A nanobody against a mixed charged and aromatic surface of A3DCH1

A surface that mixes acidic, basic and aromatic side chains sets a binder several tasks at once. Rings need a nonpolar surface of matching shape, while charged groups give up water on burial and need polar partners in its place. The site considered here, on the protein with UniProt accession A3DCH1, presents all of these groups along a set of strands and their adjoining loops. The binder is a nanobody, examined through a ranked series of variants. Nothing here is measured: the complexes are computed models, and each effect on binding is estimated from how the modelled interface scores.

Target sequence: NDLLYERTFDEGLCFPWHTCEDSGGKCDFAVVDVPGEPGNKAFRLTVIDKGQNKWSVQMRHRGITLEQGHTYTVRFTIWSDKSCRVYAKIGQMGEPYTEYWNNNWNPFNLTPGQKLTVEQNFTMNYPTDDTCEFTFHLGGELAAGTPYYVYLDDVSLYDP

Starting nanobody sequence: QLQLVESGGGLVQPGGSLRLSCEASGFTFSDYSMYWYRQAPGKQRELVAFISAVGSMTYADSVKGRFTISRDNAKNTVYLQMNSLRPEDTAIYYCAKERSTPWGSEEYWGKGTPVTVSS

Residues are numbered sequentially along each chain, without an antibody numbering scheme. In the starting model, the binder's CDR2 lays F50 against target H18, T19 and F29, and its S52 and S56 hydrogen-bond to target D28. From CDR1, S33 bonds to target E21 and Y35 to target H18 and R60. CDR3 pairs its acidic E98 and E107 with the basic patch formed by target R60 and R62, and framework residues L47 and A60 rest on target F15. Each variant is made from, and compared with, the parent sequence, meaning the best design up to that point.

The first change, A53R in CDR2, is predicted to be deleterious. The alanine only grazes target E21, and with arginine the nanobody cannot be placed reliably on the target. A positive charge might seem a natural partner for that glutamate, but target K26 is also nearby, and a long basic side chain may be hard to accommodate. Alanine stays.

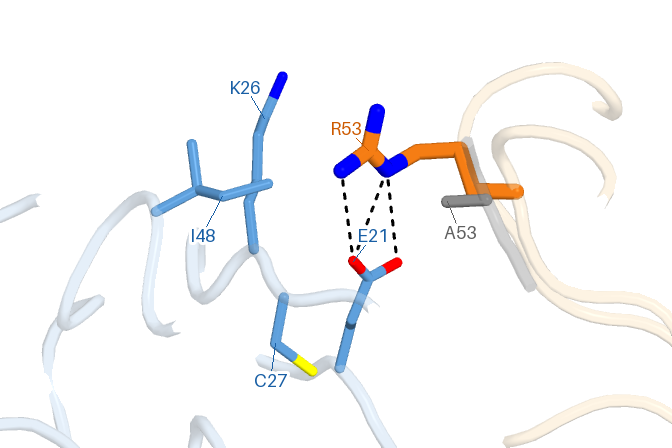
A53R is shown near target E21, K26, C27 and I48, with the old side chain in gray, the new one in orange and target residues in blue. Throughout, dashed lines are the polar contacts of just the one model drawn; the text goes by what most predictions agree on, which may be fewer bonds.

With S56K, also in CDR2, predicted binding is much weaker. The serine hydrogen-bonds to target D28 and lies against target F29, whereas the lysine variant yields no dependable model of the complex. Lysine could in principle pair with an aspartate, but its amine lies much farther from the backbone than a serine hydroxyl, which probably spoils a close fit. The change is dropped.

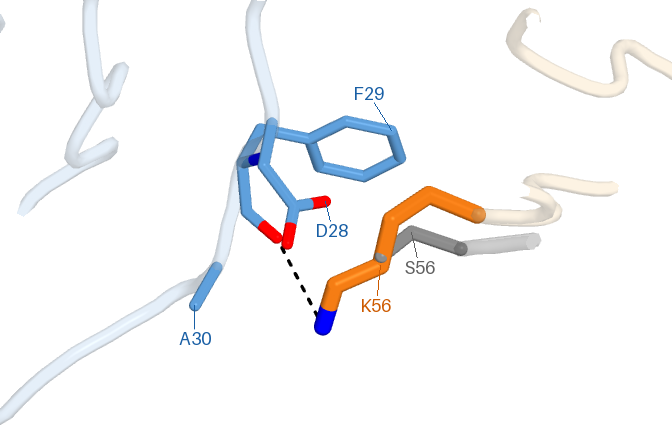
S56K is shown with target D28, F29 and A30.

The CDR2 change A53S outperforms the parent sequence in silico by a wide margin. Where alanine makes only marginal contact, serine hydrogen-bonds to target E21 through both its side chain and its backbone. Elsewhere, binder T101 gains a bond to target Y97. The likely advantage is that a hydroxyl gives the carboxylate a donor while adding very little bulk. This variant becomes the parent sequence.

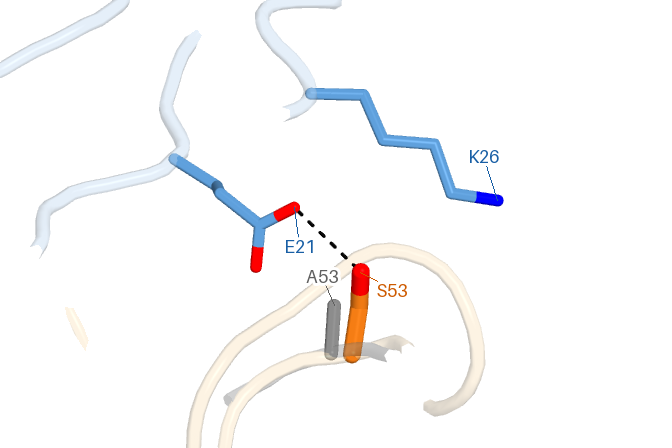
A53S is shown with target E21 and K26.

Combining S53R in CDR2 with E106A in CDR3 is predicted to be very harmful. The arginine forms a salt bridge with target E21, but it gives up the serine's hydrogen bonds and brings its charge close to target K26. Bonds from binder S33 to target E21 and from binder S100 to target S23 also disappear, although binder T58 and W103 gain contacts. Position 106 hardly reaches target Y97 in either form. Arginine is the likelier cause, given its earlier result alone, but a contribution from E106A cannot be excluded. Neither change is kept.

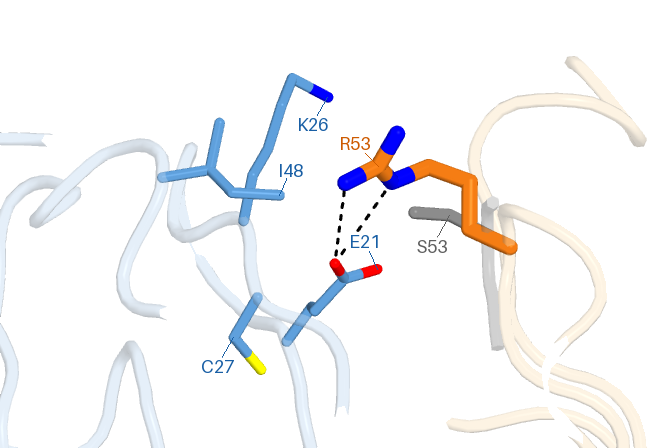
S53R is shown with target E21, K26, C27 and I48.

V54S in CDR2 and E98D in CDR3 are together predicted to be strongly beneficial. Both positions keep their partners: residue 54 lies against target D28, and residue 98 touches target C20 while forming a salt bridge with target R60. Around them, binder T58 gains a hydrogen bond to the backbone of target F15 and binder S105 gains one to target D22, while the bond from binder T101 to target Y97 is lost. Serine may be a better neighbor than valine for a carboxylate, and the shorter acid may let CDR3 settle differently, but the credit cannot be divided. Both changes enter the parent sequence.

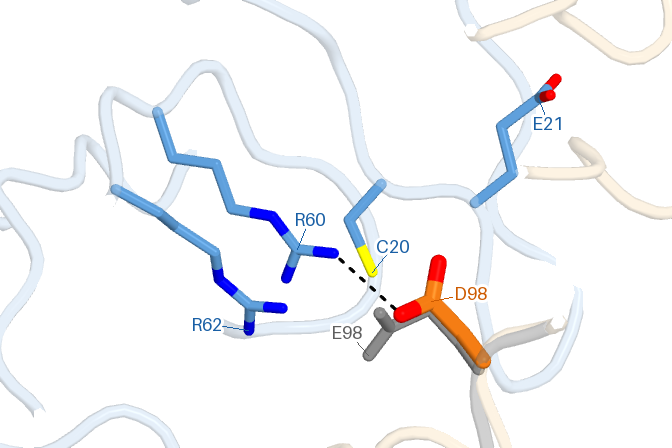
E98D is shown with target C20, E21, R60 and R62.

A variant carrying F50S in CDR2 and E107Q in CDR3 underperforms severely in silico. The phenylalanine spans target H18, T19 and F29, whereas serine scarcely reaches the histidine. Glutamine remains against target R62 but lacks the charge for the glutamate's salt bridge. New hydrogen bonds from binder S33, Y35 and Y37 evidently do not compensate. The lost aromatic packing, the lost ion pair or both could explain the result, and the parent sequence is retained.

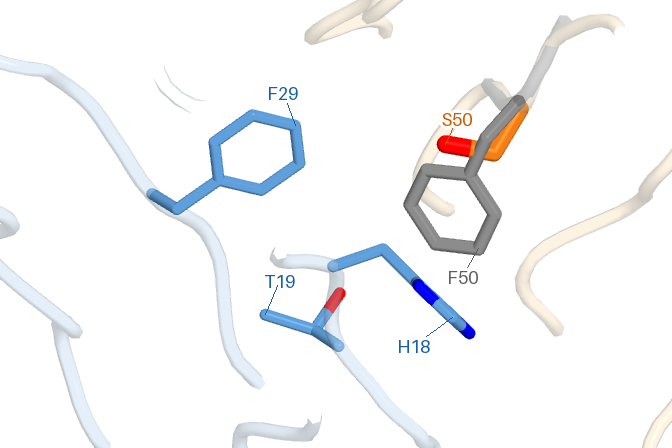
F50S is shown with target H18, T19 and F29.

Y59R, at the end of CDR2, is predicted to be neutral. Tyrosine and arginine each make only glancing contact with target F15, which suggests that this side chain is too peripheral for its chemistry to matter much. The change is not carried forward.

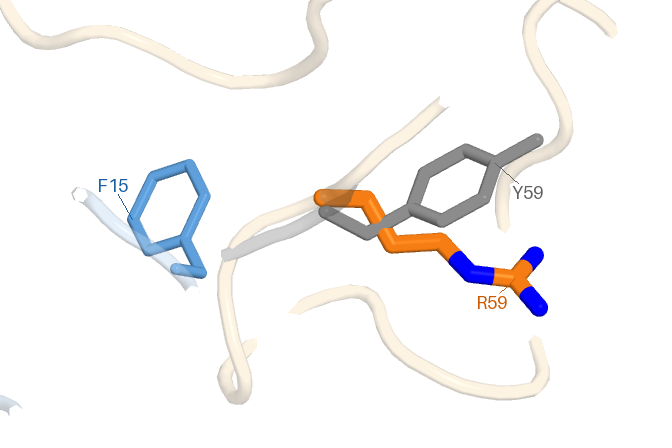
Y59R is shown with target F15.

In CDR1, Y32N leaves predicted binding about the same. Neither residue does more than brush target E21. The model loses hydrogen bonds from binder Q44 to target D130 and from binder S105 to target D22, along with the packing of binder T58 against target F15, so these contacts appear to contribute little. Tyrosine remains in the parent sequence.

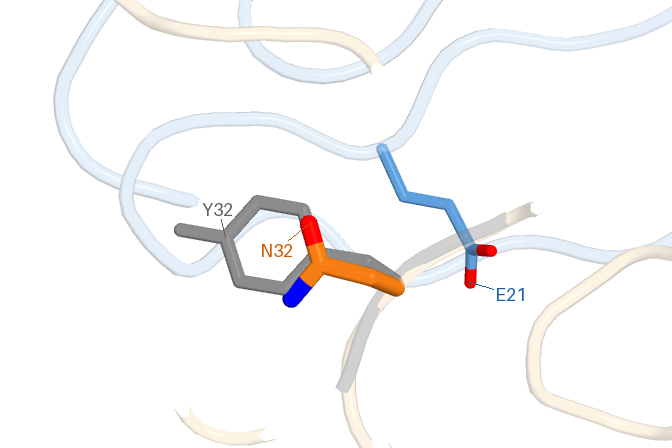
Y32N is shown with target E21.

The pairing of M57T in CDR2 with S105T in CDR3 is predicted to be helpful. Residue 57 stays at the fringe of target F29. At position 105, threonine still lies against target D22, but the serine's hydrogen bond to that residue gives way to one from the binder backbone to target Y97. Binder T101 also regains its bond to that tyrosine, while the same Q44 and T58 contacts lapse as in the preceding variant. Better anchoring of CDR3 on target Y97 is a plausible explanation, although neither change is tested alone. Both are carried forward.

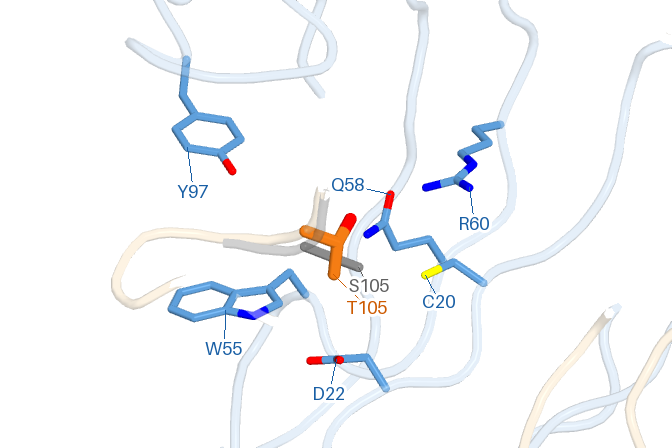
S105T is shown with target C20, D22, W55, Q58, R60 and Y97.

Predicted binding is far weaker with F50W in CDR2. Phenylalanine fits against target H18, T19 and F29, but with tryptophan no trustworthy binding arrangement emerges. Aromatic character alone is apparently insufficient, and the larger indole may not fit the space. Together with the variant containing F50S, this suggests a narrow size preference. Phenylalanine is retained.

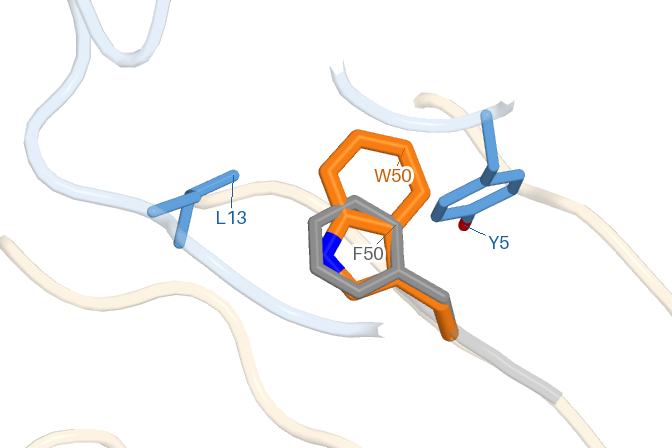
F50W is shown with target Y5 and L13, with the parent binder superimposed on the variant's pose.

S54K in CDR2, made together with E107Q in CDR3, is predicted to be highly deleterious. In the parent sequence, S54 sits against target D28 and E107 pairs with target R62. The variant's placement is too uncertain for its contacts to be read. E107Q has now appeared in two poorly ranked variants, which is consistent with a useful salt bridge, but the long lysine could also be responsible. Both changes are discarded.

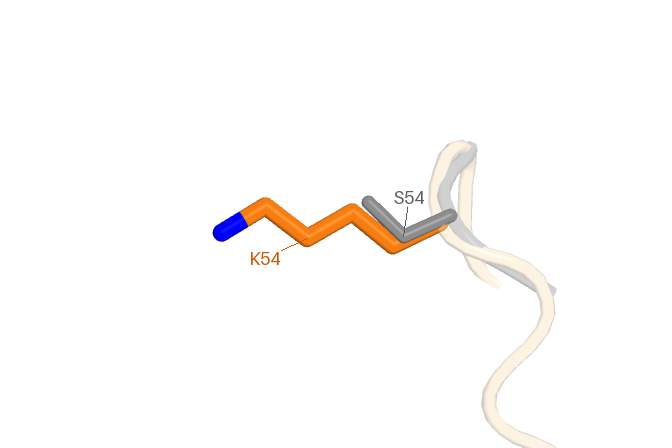
S54K is shown with the parent binder superimposed on the variant's pose and no target residue near enough to draw.

With S54R in CDR2 and G104Y in CDR3, the nanobody greatly underperforms its parent sequence in silico. The serine adjoins target D28 and the glycine lightly touches target W55 and Y97, but the variant has no well-defined position on the target. Arginine may be too large for its place, or tyrosine may crowd CDR3 or prevent a backbone shape that glycine allows. These possibilities cannot be separated, and neither change is kept.

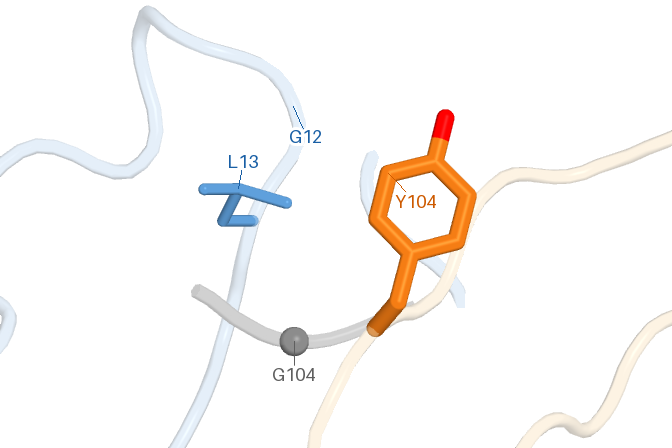
G104Y is shown with target G12 and L13, with the parent binder superimposed on the variant's pose.

S100L in CDR3 is predicted to be very harmful. Serine hydrogen-bonds to target D22 and S23, and with leucine the complex is no longer modelled with confidence. A leucine side chain cannot make such bonds and would put a bulky hydrocarbon beside polar groups, which probably accounts for the loss. Serine stays.

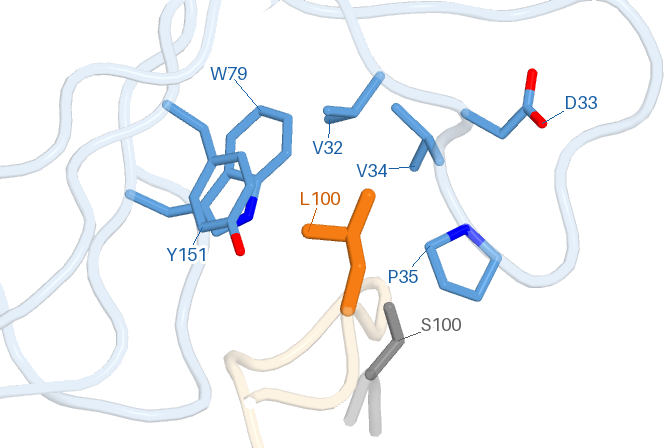
S100L is shown with target V32, D33, V34, P35, W79 and Y151, with the parent binder superimposed on the variant's pose.

The CDR3 change W103F is predicted to be harmless. Either ring rests against target Y97, and binder T58 recovers its packing against target F15. The smaller aromatic seems sufficient here, but it brings no clear advantage and is not adopted.

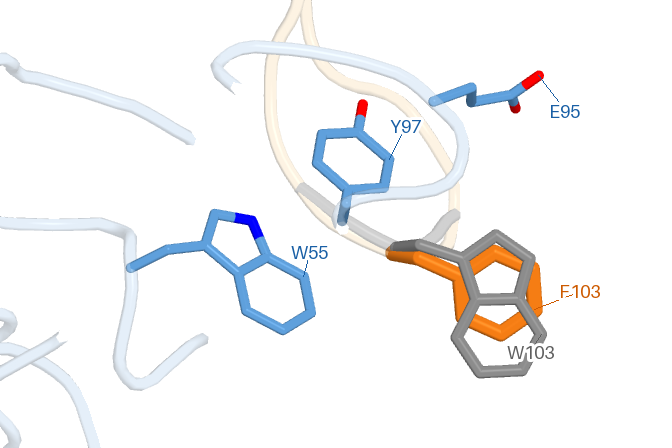
W103F is shown with target W55, E95 and Y97.

The best design of the series carries A53S, V54S, M57T, E98D and S105T. Its predicted binding is much stronger than that of the starting nanobody, and its interface is modelled with confidence.

Final nanobody sequence: QLQLVESGGGLVQPGGSLRLSCEASGFTFSDYSMYWYRQAPGKQRELVAFISSSGSTTYADSVKGRFTISRDNAKNTVYLQMNSLRPEDTAIYYCAKDRSTPWGTEEYWGKGTPVTVSS

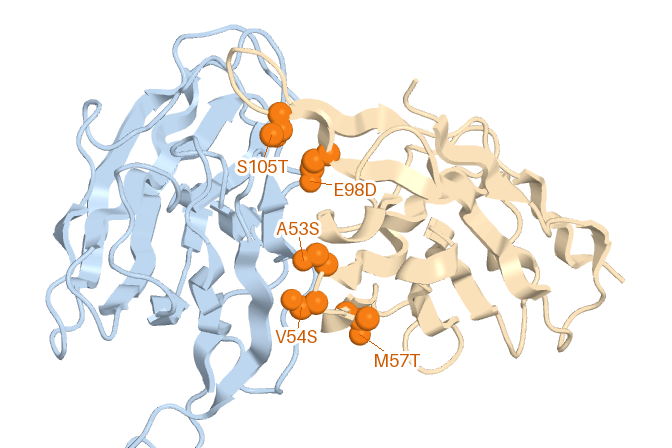
The whole final complex is shown with the target in pale blue, the binder in pale orange and the side chains that differ from the start as orange spheres.

Against this target, the predictions favor small hydroxyl-bearing side chains opposite the acidic residues. Binder S33 and S53 serve target E21, binder S52 and S56 bond to target D28 with S54 alongside, and binder S100 engages target D22 and S23. They favor phenylalanine at binder position 50, over target H18, T19 and F29. The best model also keeps acids at binder positions 98 and 107, facing target R60 and R62, and holds target Y97 with binder T101, the backbone of T105 and an aromatic ring at 103. Support for the particular residues at 54, 57, 98, 105 and 107 comes only from paired changes, while positions 32, 59 and 103 tolerate the replacements tried.

The predictions disfavor a larger ring at binder position 50, probably a much smaller residue there too, and leucine in place of the hydroxyl at 100. They also disfavor long basic side chains at 53 and 56, and probably at 54, even though target carboxylates lie close by. At this site, a short, well-placed hydrogen-bond donor is expected to serve an acidic group better than a bulky opposite charge.